The binder covers a surface where strands of the target meet several loops and the side of a helix, offering a mix of aromatic side chains, polar groups and exposed backbone. The target is a nuclear transport factor 2 family protein from Bacteroidota, possibly one domain of it, and the binder is a helical minibinder of 92 residues.

Target sequence: MIKLKRSYINCFAVVMLIFLARCQPAADEPSYNAQNDQAAVQAILSVLDDNDASLDRKLEIWVDDLVHMAPGYPANTDKDALRRHLEEQKTYGYSDMRHEIIELDSYPDLVLMRGRVIGTFYPANQNAPVAFRTNNLFVFRRLEDNSLKIWKVIFNQSGK

Starting binder: MSDDPVVVALFIFAAQGGMPQNIPRALELAKELAAETGREPPTEERFYKAAQIVSARIYLGVSPEEIDPEKLARMSDEELEALAEEVQKEME

In silico complex, binder last:
Amino acid sequence: MIKLKRSYINCFAVVMLIFLARCQPAADEPSYNAQNDQAAVQAILSVLDDNDASLDRKLEIWVDDLVHMAPGYPANTDKDALRRHLEEQKTYGYSDMRHEIIELDSYPDLVLMRGRVIGTFYPANQNAPVAFRTNNLFVFRRLEDNSLKIWKVIFNQSGK
Amino acid sequence: MSDDPVVVALFIFAAQGGMPQNIPRALELAKELAAETGREPPTEERFYKAAQIVSARIYLGVSPEEIDPEKLARMSDEELEALAEEVQKEME
Repeated sequence: MIKLKRSYINCFAVVMLIFLARCQPAADEPSYNAQNDQAAVQAILSVLDDNDASLDRKLEIWVDDLVHMAPGYPANTDKDALRRHLEEQKTYGYSDMRHEIIELDSYPDLVLMRGRVIGTFYPANQNAPVAFRTNNLFVFRRLEDNSLKIWKVIFNQSGK
Repeated sequence: MSDDPVVVALFIFAAQGGMPQNIPRALELAKELAAETGREPPTEERFYKAAQIVSARIYLGVSPEEIDPEKLARMSDEELEALAEEVQKEME
């Protein structure tokens, strides 16, 4: 139908660039703040707590150069290692758990979150469920679009 | 200082915080140690029950001196079952 002339396409692109530059405000509000970060972190934690979320969904919330430090395991330092860990964990049973944010500190390049987990582990082999609690430290990387992904996690069982 | 594979595995499990998700790995360690030392491996049911008691006691904040892996490993099956029921009631 339409043959766009080379000059027409070039002129349109130049006008659009000039128009966008002229319409940019001199100062933008910060595109992140602690309230927005708390909501974003809560959404990520909800994926961790969702037993119906696919393994791919649970891996998408991590950066590629992740560090995952679970008690009794060597650190997992890439998504393939974390995938294998999560696949192994699924063979042991499932957990009904809830991550809670205790402290959250926002920075331009990361978010630090001290958290807690309260949960119950249901073994695959029909043994009785076992309650657990952990103290957790999360480091989230702030991506260039201001979205967050999990970068590093360490946790251990807390006592009562 | 026992070298009983079950005692060693339960001790390591407790030292790592007694996460119930780690019970299967603790069982595998006990089996590996039993094979290396020419001993009978533990039954899965008995090991899980002992490890669940350890995990529950850590959760309930029982002092480390009261978490006694040697005693758990040597209990009769009947005694272990009774203790597991008692601990489960305390968690409810």

All structures and binding effects here are model predictions, not experimental measurements. Each trial edits the best design so far, called the parent, and is compared with it.

## Trial 1: position 21

Gln21Met, in the binder's second helix, makes predicted binding stronger. Glutamine hydrogen-bonds to the target's Ser95 and lies against Phe121 and Phe132. Methionine gives up the bond, keeps both rings and also reaches the target's Gln89. A flexible, nonpolar side chain probably suits these aromatic neighbours better than an amide does. The edit is carried forward.

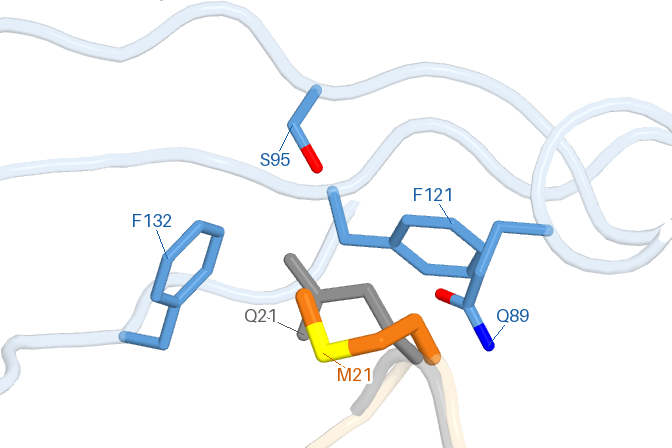
Gln21Met with target Gln89, Ser95, Phe121 and Phe132; close-ups show the old side chain in gray, the new in orange and target residues in blue. The close-ups each come from a single predicted structure, whose polar contacts are dashed; a bond that most other predictions lack is treated as absent in the text.

## Trial 2: positions 16 and 88

Pairing Gln16His with Gln88Ile gives stronger predicted binding. In the first helix, His16 rests on the target's Gly72 as glutamine did. In the fifth, Ile88 settles against the target's Ala128, where glutamine only grazed Pro129. Binder Met91 gains contact with target Val130, while binder Gly18 loses its backbone bond to target Gln157. Better nonpolar packing may explain the gain, but neither edit is isolated. Both join the parent.

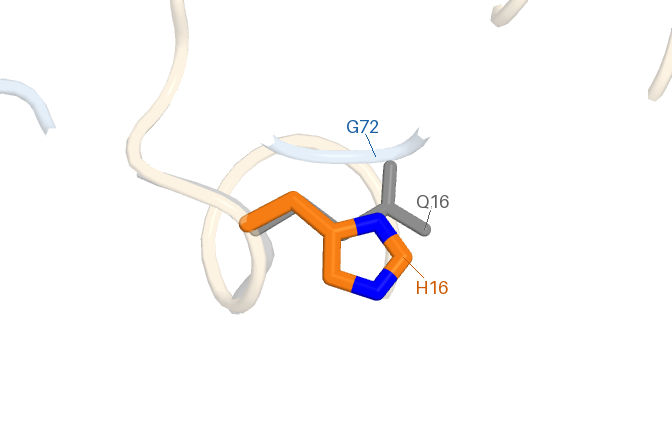
Gln16His beside target Gly72.

## Trial 3: position 47

With Phe47Lys, in the third helix, predicted binding is much weaker. Neither side chain makes steady contact with the target, yet the binder's pose shifts. The contacts do not explain this, though an indirect effect through the binder's own packing is possible. The parent stays.

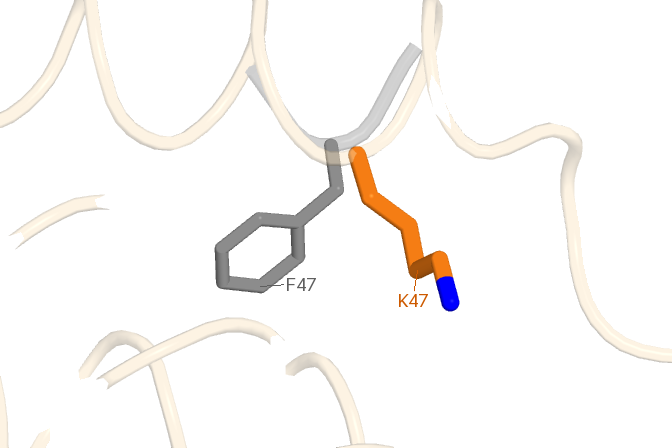
Phe47Lys, with no target residue close enough to draw.

## Trial 4: positions 24 and 48

Pro24Leu and Tyr48Leu together weaken predicted binding. Leu24 keeps proline's contact with the target's Tyr92 and adds Asn125. Tyr48 lay across the target's Pro123, Asn125 and Asn127, whereas Leu48 only brushes Asn125 and Gln126. Losing the flat ring against this loop is a plausible cause, although the pair cannot be separated. Both edits are dropped.

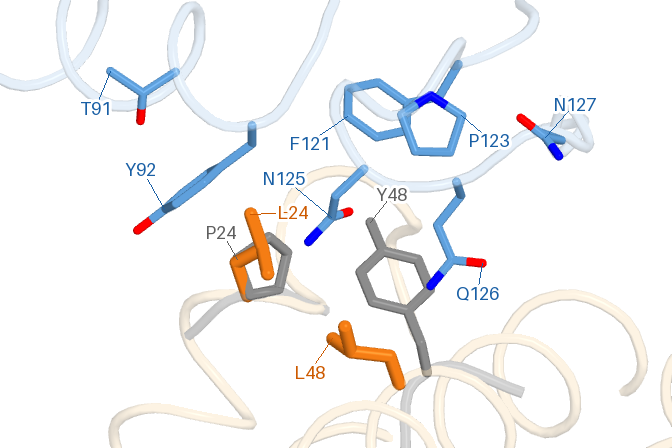
Tyr48Leu and Pro24Leu with target Tyr92, Pro123, Asn125 and Asn127.

## Trial 5: positions 17, 21, 24 and 91

Predicted binding is far weaker with Gly17Met, Met21Tyr, Pro24Met and Met91Thr. Met17 keeps the backbone bond to the target's Gln157 and adds contact with Asn156, and Met24 stays on its Tyr92. Tyr21 holds the target's phenylalanines but loses Gln89. Thr91 only skims the target's Ala131 and Lys160, where methionine covered Val130 and Ala131. Thinner packing at 21 and 91 may outweigh the gains, which include a hydrogen bond from binder Glu44 to target Asn125. None is kept.

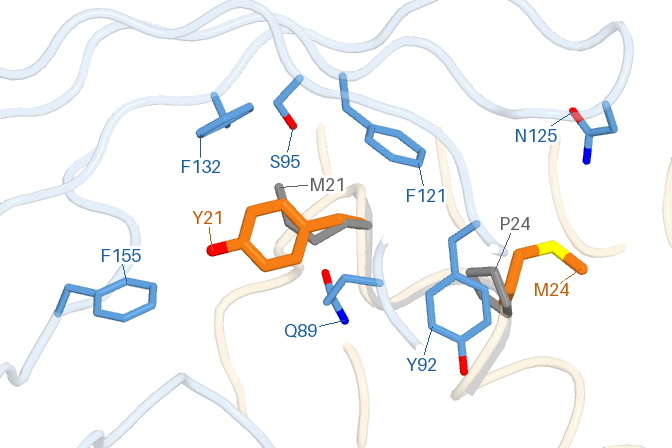
Met21Tyr and Pro24Met with target Gln89, Tyr92, Phe121 and Phe132.

## Trial 6: positions 11, 24, 47 and 69

Predicted binding is stronger with Phe11Gly, Pro24Ala, Phe47Lys and Pro69Leu. Only position 24 steadily touches the target, and alanine meets Tyr92 as proline did. Elsewhere, binder Asn22 gains a hydrogen bond to target Gln89, and binder Met19 leaves target Pro71.

The edits may help by adjusting how the binder's helices sit, but none can be credited individually. Phe47Lys was very costly alone, so its effect appears to depend on the accompanying edits. All four are carried forward.

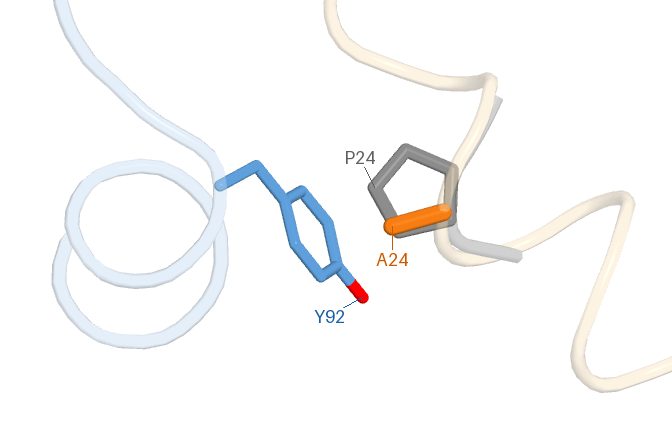
Pro24Ala beside target Tyr92.

## Trial 7: positions 58 and 59

Ile58Tyr with Tyr59Ala, both in the third helix, leaves predicted binding much weaker. The binder no longer has a reliable placement. In the parent, Ile58 hardly reaches the target's Gln157, but Tyr59 spans its Ala131, Phe132, Arg133, Gly159 and Lys160, with a backbone-to-backbone hydrogen bond to Lys160. Removing that ring is the likelier cause, though added bulk at 58 could contribute. The parent is retained.

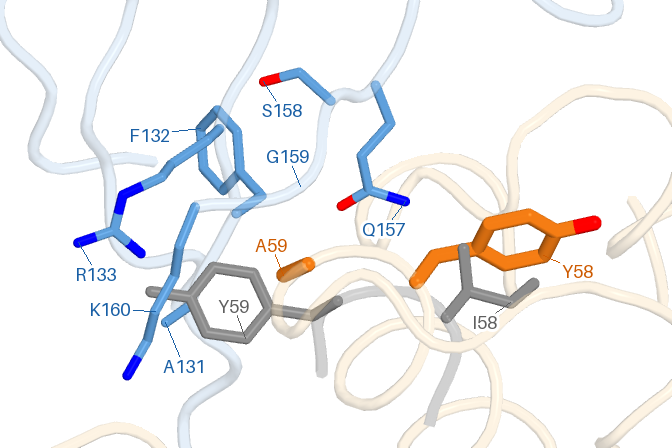
Tyr59Ala and Ile58Tyr with target Ala131 to Arg133 and Gln157 to Lys160.

## Trial 8: positions 21, 48, 88 and 91

Combining Met21Glu, Tyr48His, Ile88Val and Met91Val makes predicted binding far weaker. The binder adopts another pose, in which none of these positions keeps steady contact. In the parent they cover the target's phenylalanines, its loop around Asn125, and Val130 and Ala131. Adding charge at one patch while shrinking side chains at the others probably removes too much packing. The set is discarded.

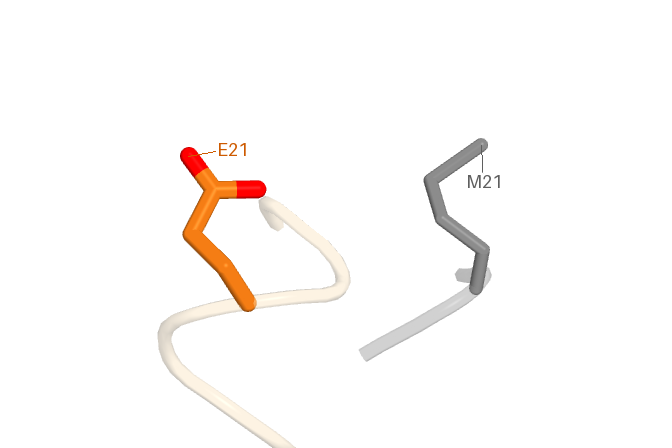
Met21Glu, with the old binder laid onto the new pose and no target residue close enough to draw.

## Trial 9: positions 19, 21, 52 and 60

Met19Arg, Met21Phe, Gln52Ile and Leu60Val yield much weaker predicted binding. No dependable pose emerges, so only the old contacts offer clues. Met19, in a binder loop, lies against the target's Phe132, Thr134 and Gln157, where a long, charged arginine may fit poorly. Isoleucine's side chain cannot make Gln52's hydrogen bond to the backbone of target Ala128. Phe21 adds a rigid ring beside the target's phenylalanines, while Leu60 was only marginally involved. The cause remains unresolved, and the parent stays.

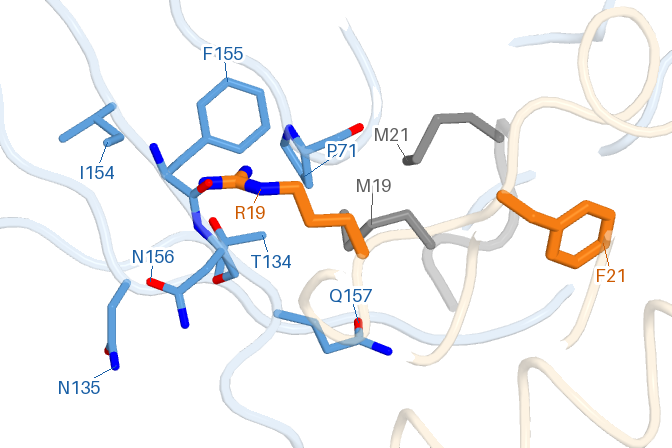
Met21Phe and Met19Arg laid onto the parent's pose, with target Pro71, Thr134, Phe155 and Gln157.

## Trial 10: positions 16, 19, 21 and 91

Weaker predicted binding follows His16Thr, Met19Val, Met21Phe and Met91Glu. Thr16 still meets the target's Gly72. Val19 touches the target's Pro71 and Gln157 but loses Phe132 and Thr134, and Phe21 trades its Gln89 for Phe155. Glu91 gains a backbone hydrogen bond to the target's Lys160 and keeps Ala131, but leaves Val130. The new contacts apparently fail to replace the methionines' packing. None of the edits is kept.

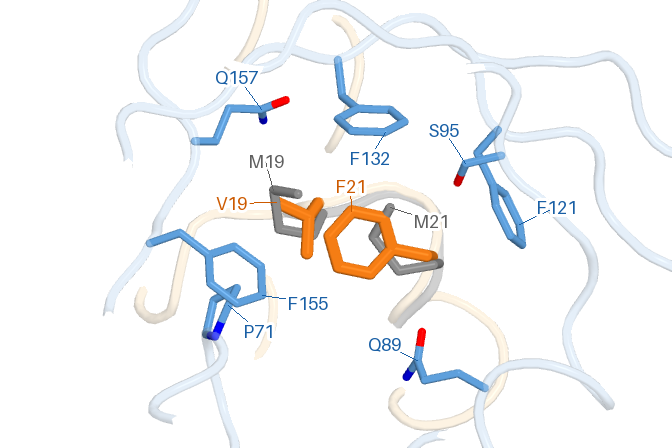
Met21Phe and Met19Val with target Pro71, Gln89, Phe121, Phe132, Phe155 and Gln157.

## Trial 11: positions 21 and 47

With Met21Glu and Lys47Phe, predicted binding is much weaker. Glu21 retains only the target's Phe121, and position 47 still makes no steady contact. Binder Asn22 and Lys49 lose hydrogen bonds to target Gln89 and Asn127, and binder Tyr48 leaves target Pro123, despite small gains elsewhere. A carboxylate probably sits badly against aromatic rings, but restoring Phe47 may also matter. Both edits are dropped.

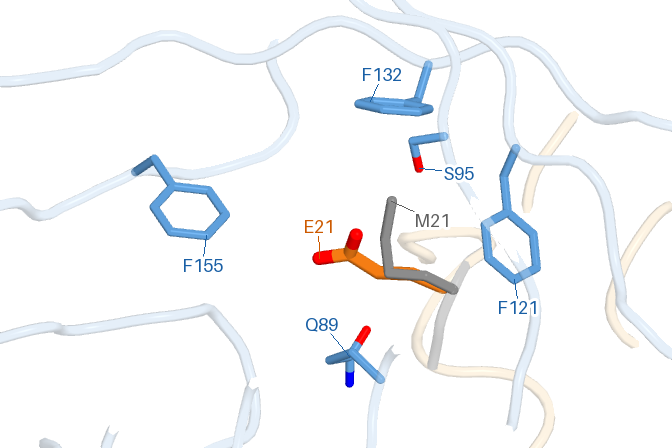
Met21Glu with target Gln89, Phe121 and Phe132.

## Trial 12: position 49

Lys49Arg, in the third helix, makes predicted binding far weaker. Both side chains are positive, and both hydrogen-bond to the target's Asn127. Further away, binder Asn22 loses target Gln89 and binder Gln52 loses target Val130, while binder Met19 regains target Pro71. Arginine's larger head may nudge the interface, but the contacts do not account for so large a loss. Lysine stays.

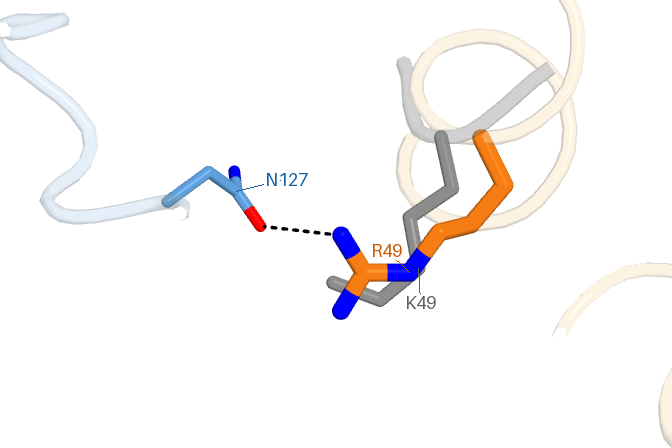
Lys49Arg beside target Asn127.

## Trial 13: positions 16 and 25

Predicted binding weakens with His16Thr and Arg25Met. Position 16 keeps its contact with the target's Gly72. Arg25, in the second helix, hydrogen-bonds to that glycine's backbone and lies against target Tyr73 and Tyr92. Methionine touches Gly72 and Tyr73 but loses the bond and Tyr92, and binder Asn22 loses its bond to target Gln89. This spot seems to favor a long hydrogen-bond donor, though Thr16 may share the cost. The parent is unchanged.

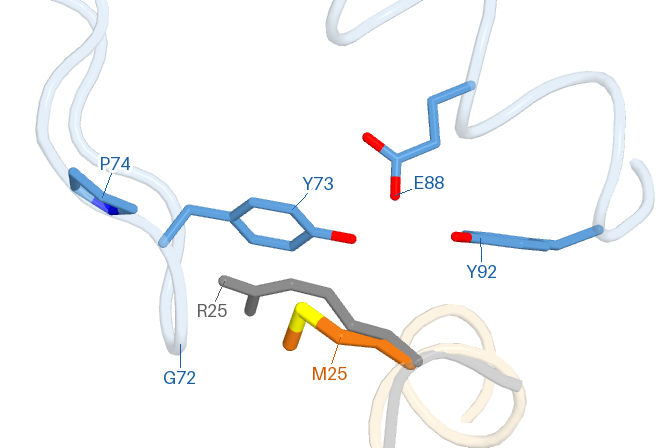
Arg25Met with target Gly72, Tyr73 and Tyr92.

## Trial 14: positions 19 and 44

Met19Ile plus Glu44Pro results in far weaker predicted binding. The binder's position becomes uncertain. Branched isoleucine may not follow methionine's path along the target's Phe132, Thr134 and Gln157. Glu44 has no steady target contact in the parent, but proline could disturb the third helix. Either could be responsible, and neither is kept.

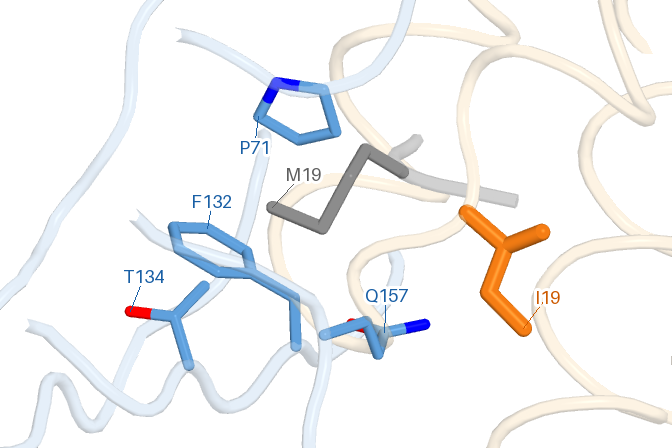
Met19Ile laid onto the parent's pose, with target Pro71, Phe132, Thr134 and Gln157.

## Trial 15: position 48

Tyr48Trp gives weaker predicted binding. Tryptophan covers the same target residues, Pro123, Asn125 and Asn127, but binder Lys49 and Asn22 lose their hydrogen bonds to target Asn127 and Gln89. The larger ring may displace its neighbours without reaching anything new. Taken with the leucine and histidine variants, this suggests tyrosine is a good fit, and it stays.

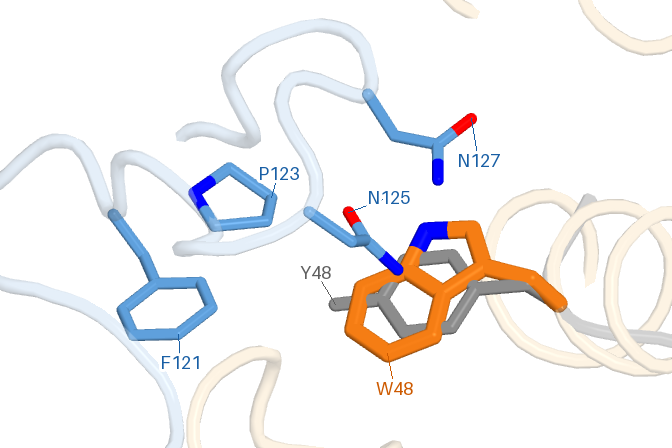
Tyr48Trp with target Phe121, Pro123, Asn125 and Asn127.

## Trial 16: positions 22 and 90

Under Asn22Gln and Glu90Ala, predicted binding is weaker. Asn22 bridges the target's Pro71 backbone and Gln89 with hydrogen bonds. The longer glutamine keeps Pro71 and touches target Tyr73, but both it and binder Met21 lose Gln89. Position 90 remains at the fringe of the target's Lys160. The shorter amide probably fits the gap better, though it is not tested separately. Both edits are discarded.

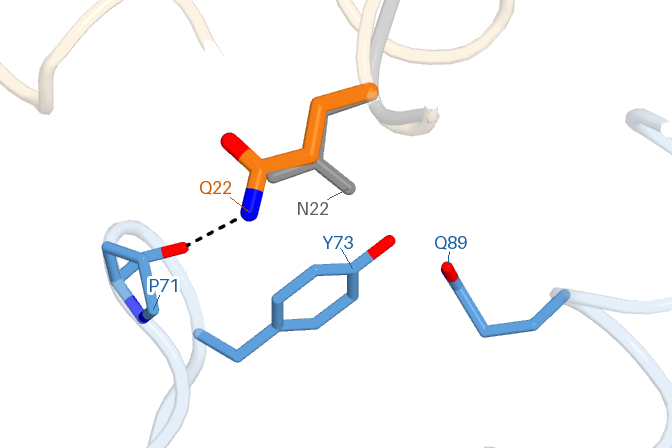
Asn22Gln with target Pro71, Tyr73 and Gln89.

## Trial 17: positions 49, 55, 59 and 60

Lys49Asn, Ser55Ala, Tyr59Gly and Leu60Lys make predicted binding much weaker. The complex has no trustworthy pose. Ser55 and Leu60 have little target contact to lose, but glycine removes the whole Tyr59 side chain, and asparagine may be too short to reach the target's Asn127 as Lys49 did. Loss of the tyrosine is again a leading suspect. The parent stands.

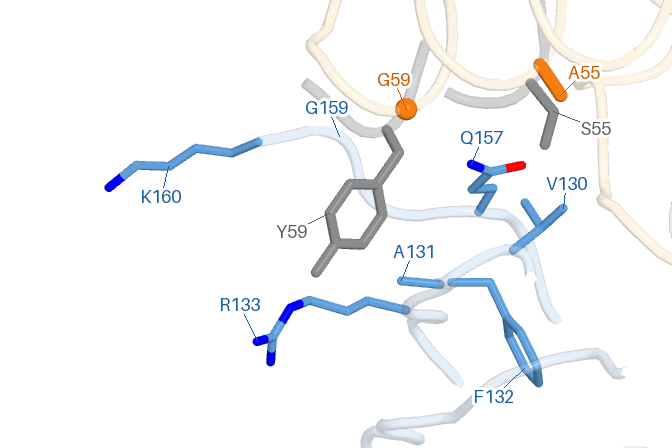
Tyr59Gly and Ser55Ala with target Val130 to Arg133, Gln157, Gly159 and Lys160.

## Trial 18: position 59

With Tyr59Asn, predicted binding is far weaker. The backbone hydrogen bond to the target's Lys160 survives, but the ring's packing from Ala131 to Arg133 and along Gly159 and Lys160 disappears. Binder Lys49 also loses target Asn127, and new contacts from binder Gly18, Met19 and Leu60 do not compensate. This lone edit supports the inference from trials 7 and 17 that the tyrosine side chain itself matters. It is not kept.

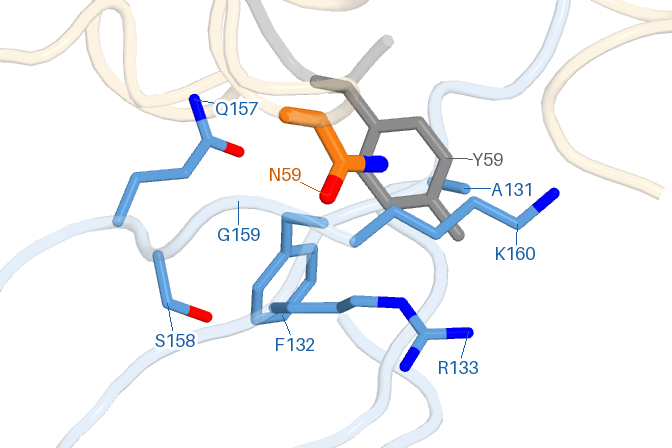
Tyr59Asn with target Ala131 to Arg133 and Gln157 to Lys160.

## The best design and what the target wants

The best design comes from trial 6 and carries Phe11Gly, Gln16His, Gln21Met, Pro24Ala, Phe47Lys, Pro69Leu and Gln88Ile. Its predicted binding is much stronger than the starting binder's, and its interface is modelled with confidence.

Final binder: MSDDPVVVALGIFAAHGGMPMNIARALELAKELAAETGREPPTEERKYKAAQIVSARIYLGVSPEEIDLEKLARMSDEELEALAEEVIKEME

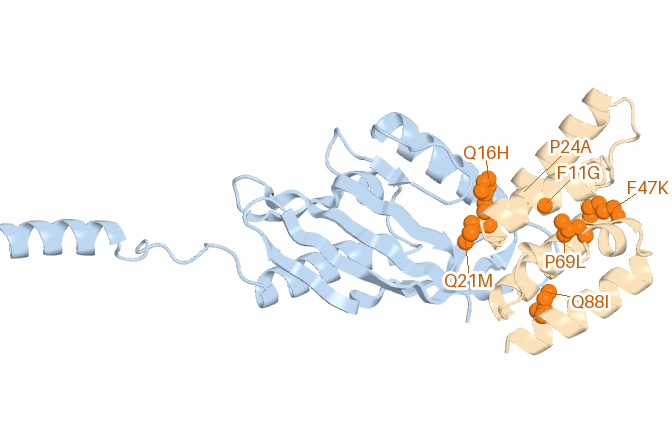
The final complex, with the target pale blue, the binder pale orange and side chains that differ from the start as orange spheres.

The predictions favor nonpolar packing along the target's strands. Binder Tyr59 supplies a broad ring over target Ala131 to Arg133, while binder Met19, Pro20 and Met21 gather around target Phe132. Binder Ile88 and Met91 add cover at target Val130. Single edits support Tyr59 and Met21 most directly.

Around that core, the predictions favor polar groups of matching length: binder Asn22 for target Pro71 and Gln89, Arg25 for the target's Gly72 backbone, Lys49 for its Asn127, and Gln52 for its Ala128 backbone. Binder Tyr48 fits the target loop around Asn125, and binder Gly17 bonds through its backbone to target Gln157.

The predictions argue against small residues at binder position 59, tryptophan at 48 and arginine at 49. Less certainly, because these came in combinations, they disfavor charge or rings at 21, branched or charged residues at 19, and shorter or charged ones at 91. Positions away from the target, such as 47, also need care, since their predicted effect can depend on the rest of the binder.